# Reading the interface of a minibinder for a NO VEIN domain

The starting design is a 94-residue minibinder that lays a strand along the edge of its target's sheet and a helix across the sheet's face. The target is a Protein NO VEIN C-terminal domain-containing protein from flowering plants (Mesangiospermae), possibly just one domain of it. All structures and outcomes here are computed, and no binding has been measured.

Target sequence: MGKYDNAVVRWVNEDTETGLPYDIVIEENERIREYVEVKATRYENKAWFAISMREWQFAVDKGDALSIAHVVLSSKNVARITMYKNPLKLCLLGKLRLAMMMPRQQKGSYDMPH

Starting binder sequence: SIDDYVLKLVRKKRLSEDDLILWLNMFDKKTGKLLAKLIVHVRKSGDDWEIVEAFVKLIDIDDDLDDEEIERIKKGIIALLLRSIREMKNELDQ

Folding the sequences together gives this model.
Amino acid sequence: MGKYDNAVVRWVNEDTETGLPYDIVIEENERIREYVEVKATRYENKAWFAISMREWQFAVDKGDALSIAHVVLSSKNVARITMYKNPLKLCLLGKLRLAMMMPRQQKGSYDMPH
Amino acid sequence: SIDDYVLKLVRKKRLSEDDLILWLNMFDKKTGKLLAKLIVHVRKSGDDWEIVEAFVKLIDIDDDLDDEEIERIKKGIIALLLRSIREMKNELDQ
């Protein structure tokens, strides 16, 4: 049995930010079969995560091939990871909810000139 | 790199025909130091085991690590876990 029969897990942006809409790939026979986007919250017990338009479009395009790994801190050294395969499908089934947020206010927009 | 670490299966418990709970320990390959303990729920989908949920406890983490370093550690653990679950397939199938 050749080594190309086994899946290879590759951390795409381990060393440098890549700008890609995913963090991890699972390759089989030099083809990407699965994508994983990691959403790590910096706030304890947060039940939501942000997703950019580029990331969402990619998730829609890849369907079952894309999962989101949502990482939530319970404490400084304890985390819960939940895997959401095909997040569009999960939204359609009511197991995730997609919501729009207002853009974050820029500081200078409300500062009064002296 | 995730190649510097190994996950070892400590305990396996069957929840149902297609669901397992795994207790895993993460070690630094060079030093043998225990770096994390994991409890992972996996579900059979076709021929593969998929991660549903995982709980991770980091051991002796540096209090001075900033948020970016902690986030990188968590991404690395997820990548290692994905790889290790695939490598363990025969053991999980038993």

Binder V52, A54, V56 and L58, in the fourth strand, pair backbone to backbone with target M83, I81, A79 and N77. From the helix, binder I78, A79 and L82 cover a nonpolar patch around target I24, while binder K75 and R86 form salt bridges with target D23 and E34.

## Trial 1: F55D

What happens when aspartate replaces a phenylalanine in the binder's fourth strand? F55D is favored by the calculation and is carried forward. The ring rests against target R80, whereas aspartate forms a salt bridge with it, and a few contacts disappear elsewhere, including binder K57 against target V78. The gain could come from the new charge or from removing a bulky ring, and this trial cannot separate the two.

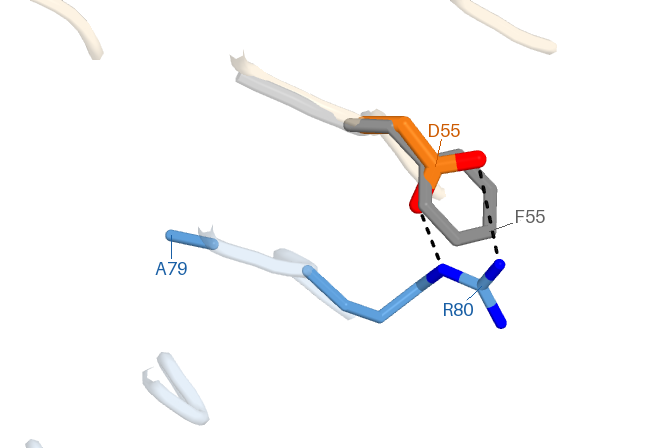
F55D, with the old side chain in gray, the new one in orange, and target A79 and R80 in blue. Here and below, any dashes link polar atoms that lie close in one sampled model; the text follows the consensus of the predictions, so the two can differ.

## Trial 2: L65A

Does trimming a loop leucine to alanine matter? L65A leaves the prediction about level with the best design so far. Leucine only grazes target K76, and alanine makes no lasting contact. Binder L58 also loses a hydrogen bond to target N77, and binder I61 its contact with K76, at no evident cost.

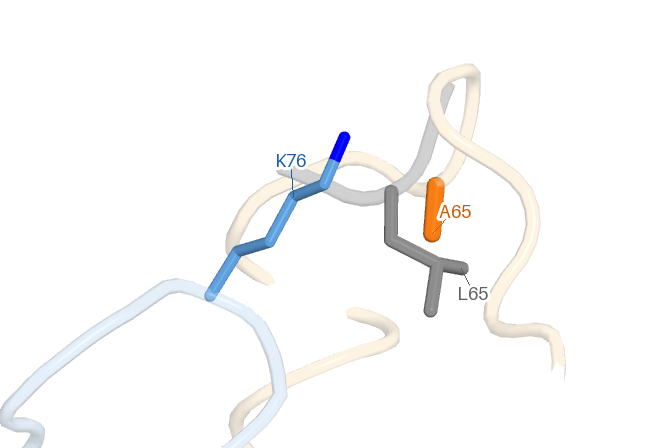
L65A beside target K76.

## Trial 3: D63E

What about lengthening an acidic loop residue? The predicted effect of D63E is neutral. Either residue makes a backbone hydrogen bond to target K76, which plausibly depends little on side-chain length. Binder R86 picks up contacts with target A7 and E28, but aspartate stays.

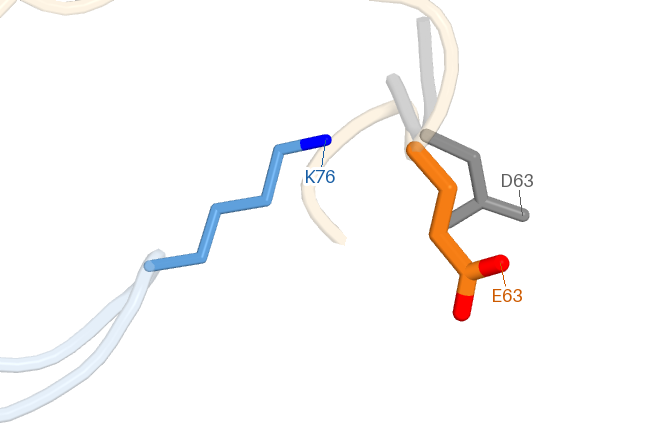
D63E with target K76.

## Trial 4: V10K

How does a positive charge fare in the binder's first strand? The calculation is indifferent to V10K. Neither valine nor lysine keeps in touch with the target, so the charge probably has no partner to attract or repel there.

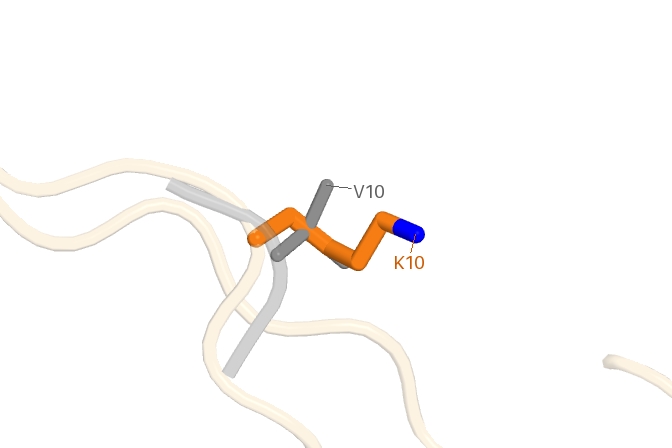
V10K, with no target residue near enough to draw.

## Trial 5: L82I

Does it matter where a nonpolar helix side chain branches? L82I makes little predicted difference. In the best design so far, leucine lies against target V9 and I26, while isoleucine keeps only I26. Its similar size and greasiness may be enough for this patch.

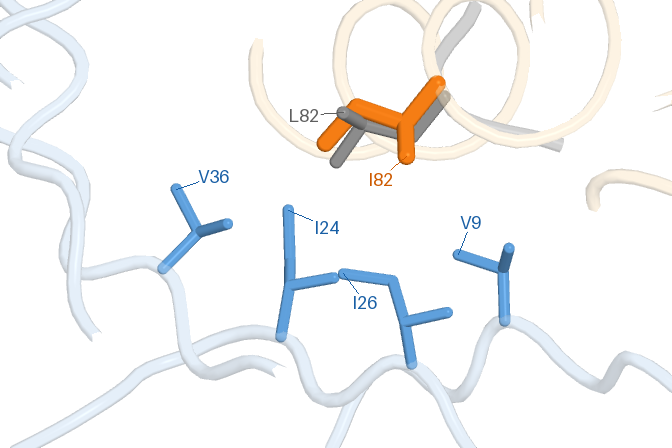
L82I among target V9, I24, I26 and V36.

## Trial 6: R72K

What follows from exchanging one positive helix residue for another? R72K is neither favored nor disfavored. Lysine still leans on target W11 but lacks arginine's hydrogen bond to the backbone of target E14, and binder K74 loses touch with target V71. That hydrogen bond appears dispensable.

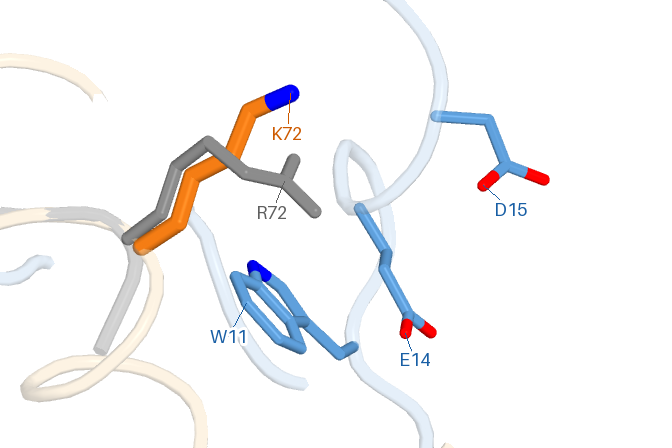
R72K near target W11, E14 and D15.

## Trial 7: K74F

What if a helix lysine becomes phenylalanine? The predicted effect of K74F is positive, and it joins F55D in the best design so far. Lysine lies against target V71 and L73; the ring keeps both and also reaches target A79. Elsewhere, binder V56 settles against target I81, and binder E71 against target A40. The surface facing this position is nonpolar, so it probably suits a broad, uncharged ring better than a flexible chain whose charged tip needs water.

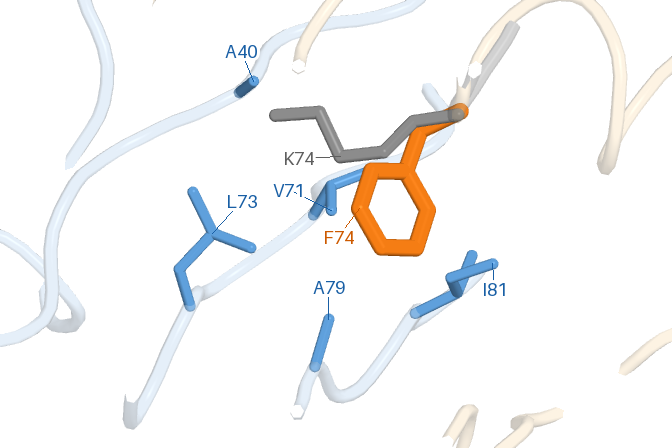
K74F with target A40, V71, L73, A79 and I81.

## Trial 8: K75W

And if the next lysine along becomes tryptophan? K75W is disfavored by the calculation, so lysine stays. Both side chains contact target W11 and V38, but tryptophan gives up the packing and salt bridge with target D23. Binder V56 also comes away from target I81, although binder D67 gains packing against target R42. Lysine seems to fit a mixed site, offering its carbon chain to the nonpolar residues and its charge to the acid.

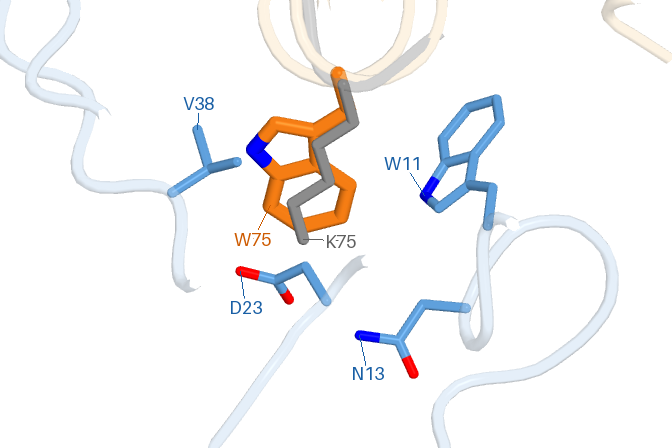
K75W with target W11, N13, D23 and V38.

## Trial 9: D67E

How does a longer acid do early in the helix? D67E brings no appreciable change in the prediction. Glutamate preserves aspartate's salt bridge with target R42 and adds packing against it, which apparently contributes little.

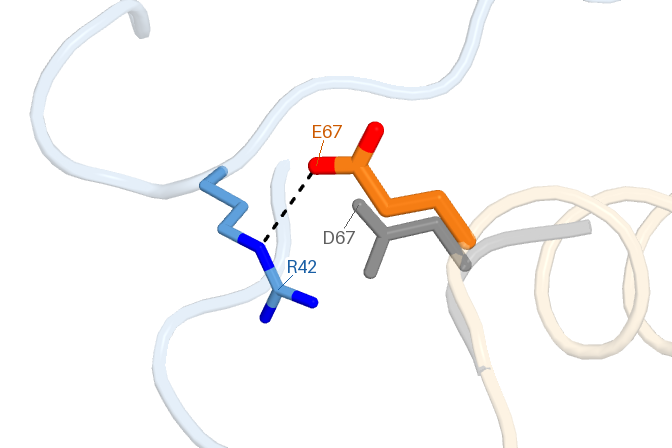
D67E next to target R42.

## Trial 10: D67L

What if that position turns nonpolar instead? With D67L, the predicted effect is again neutral. Leucine rests on target R42 without a salt bridge, and binder R86 gains contact with target A7. The charge pair seems optional, perhaps because packing can stand in for it.

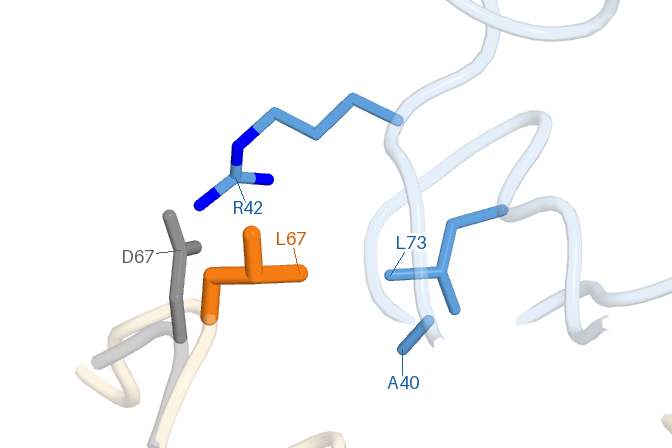
D67L near target A40, R42 and L73.

## Trial 11: D63E

How does the loop glutamate fare now that the binder carries F74? D63E still comes out about even. Here aspartate has a salt bridge with target K76, which glutamate only brushes, while binder L65 gains a backbone hydrogen bond to target R42. These changes may offset each other, or both may be minor.

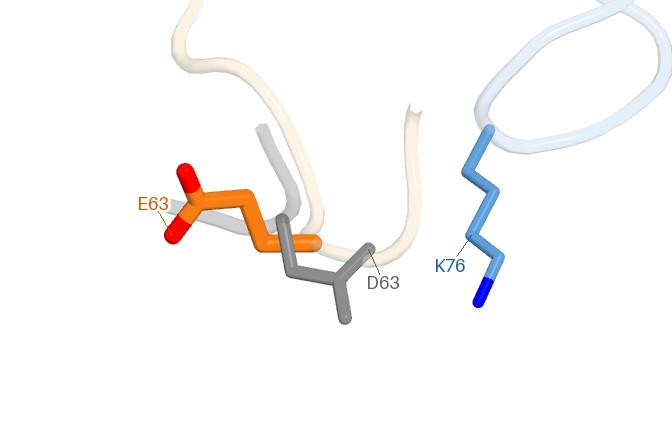
D63E alongside target K76.

## Trial 12: D55Q

What does a neutral amide do in place of the strand's aspartate? The calculation has no real preference between D55Q and the best design so far. The packing and salt bridge with target R80 vanish, and glutamine just skims target V78 and A79. This argues against the salt bridge as the sole source of the earlier gain.

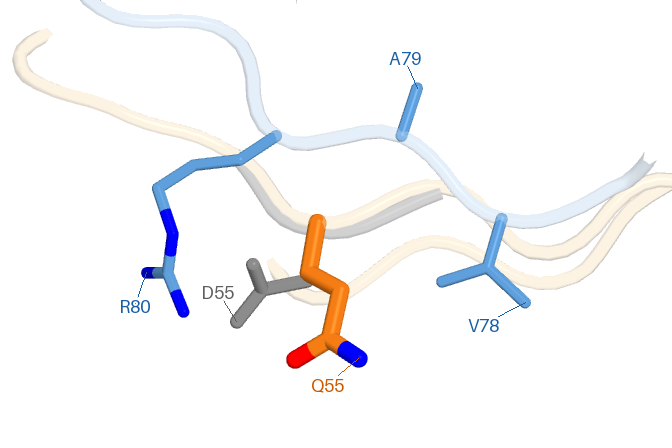
D55Q facing target V78, A79 and R80.

## Trial 13: D55V

Would valine, a common strand residue, behave differently? D55V also leaves the prediction about where it was, and aspartate is retained. Valine has only glancing contact with target V78, A79 and R80, with no salt bridge. Binder K57 regains target V78, while binder F74 loses target L73. Since aspartate, glutamine and valine fare alike, shedding phenylalanine may matter more than gaining a charge.

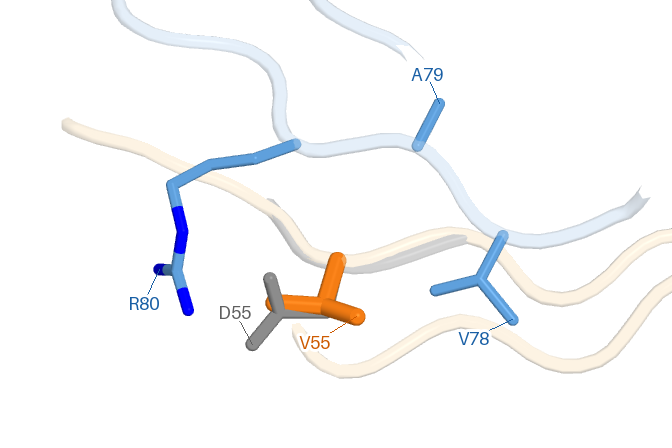
D55V facing target V78, A79 and R80.

## Trial 14: S1N

Does the identity of the binder's first residue count? S1N has essentially no predicted effect. Serine and asparagine both make a backbone hydrogen bond to target E14, suggesting that the side chain plays little part.

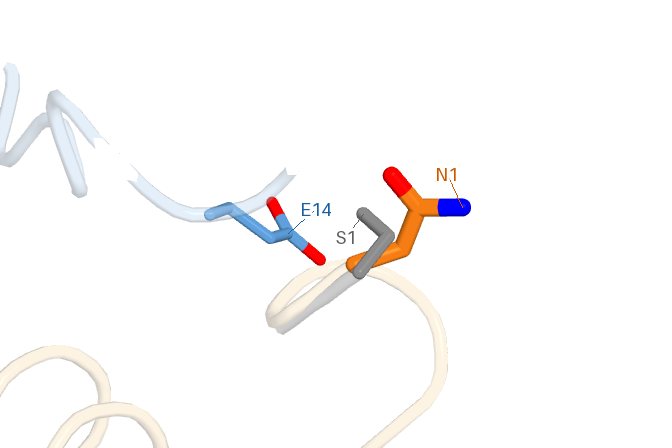
S1N beside target E14.

## Trial 15: D47W

What comes of putting a large aromatic in a binder loop? D47W is neutral in the calculation. Neither aspartate nor tryptophan holds a contact with the target, so the added surface presumably goes unused.

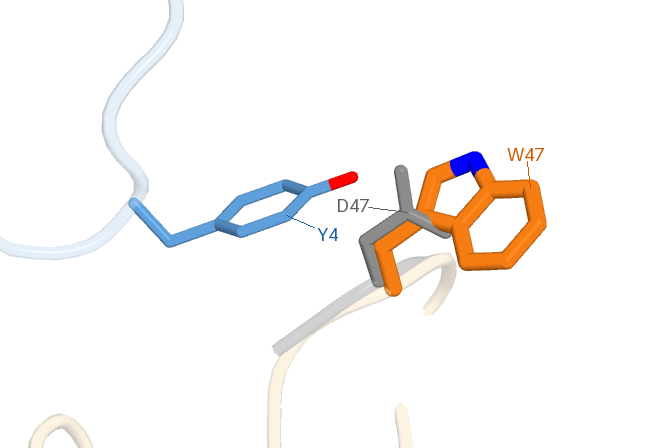
D47W with target Y4.

## Trial 16: R72K

How does this arginine-to-lysine substitution fare with F74 nearby in the binder helix? Once more, R72K scarcely moves the prediction. This time lysine keeps both the contact with target W11 and the hydrogen bond to the backbone of target E14, losing only the packing against E14. Either long, positive side chain seems adequate.

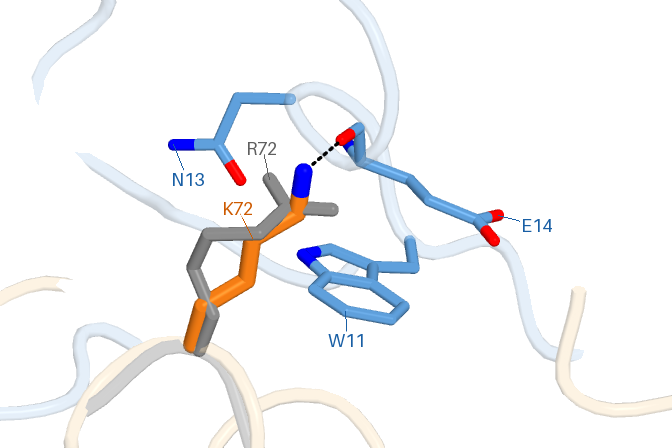
R72K near target W11, N13 and E14.

## Trial 17: R86Y

What happens when tyrosine replaces an arginine late in the helix? R86Y is neither favored nor disfavored, and arginine stays. Arginine lies on target I26 and pairs with target E34. Tyrosine instead meets target A7 and R33, hydrogen bonding to the latter, and binder D48 gains a salt bridge with R33. One set of contacts may simply compensate for the other.

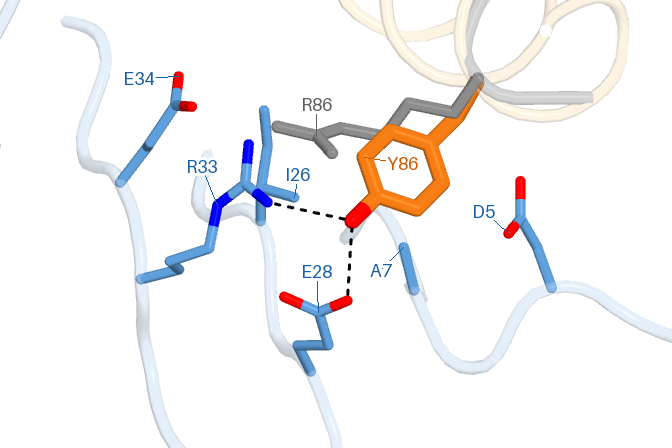
R86Y with target A7, I26, R33 and E34 among the residues drawn.

## The resulting design

The best design overall carries F55D and K74F, and the calculation favors it over the start by a large margin, with a confidently predicted interface.

Final binder sequence: SIDDYVLKLVRKKRLSEDDLILWLNMFDKKTGKLLAKLIVHVRKSGDDWEIVEADVKLIDIDDDLDDEEIERIFKGIIALLLRSIREMKNELDQ

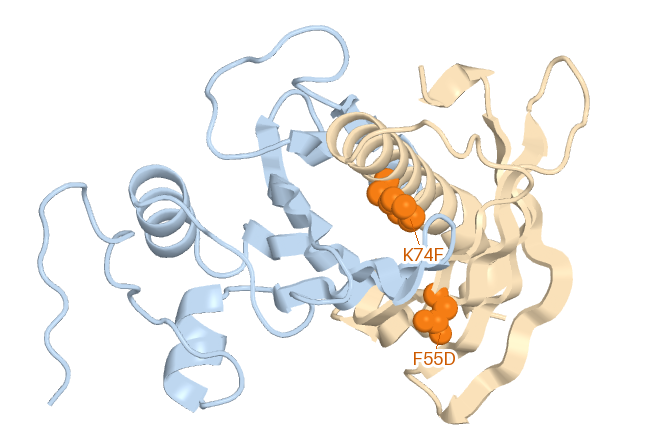
The whole final complex, with the target in pale blue, the binder in pale orange and the side chains that differ from the start as orange spheres.

## What this target wants from a binder

The predictions favor a design that pairs binder V52, A54, V56 and L58 with the target's strand and covers its nonpolar face with F74, I78, A79 and L82. Of these positions, only 74 and 82 are varied, so the roles of the others rest on modelled contacts alone.

At binder position 74, the calculation prefers phenylalanine to lysine against target V71, L73 and A79. At 75 it prefers lysine, which can both lie along target W11 and pair with target D23, so tryptophan is a substitution to avoid there. At 55 it favors aspartate over bulky phenylalanine, with glutamine and valine doing about as well as aspartate. Position 82 accepts leucine or isoleucine, and 72 arginine or lysine.

The salt bridges at binder positions 63, 67 and 86 can each be given up with little predicted effect, and substitutions at 10 and 47, which lack steady contacts, bring no gain. The predictions favor matching each side chain to the surface it faces: a nonpolar ring over the nonpolar patch, and a positive charge beside target D23.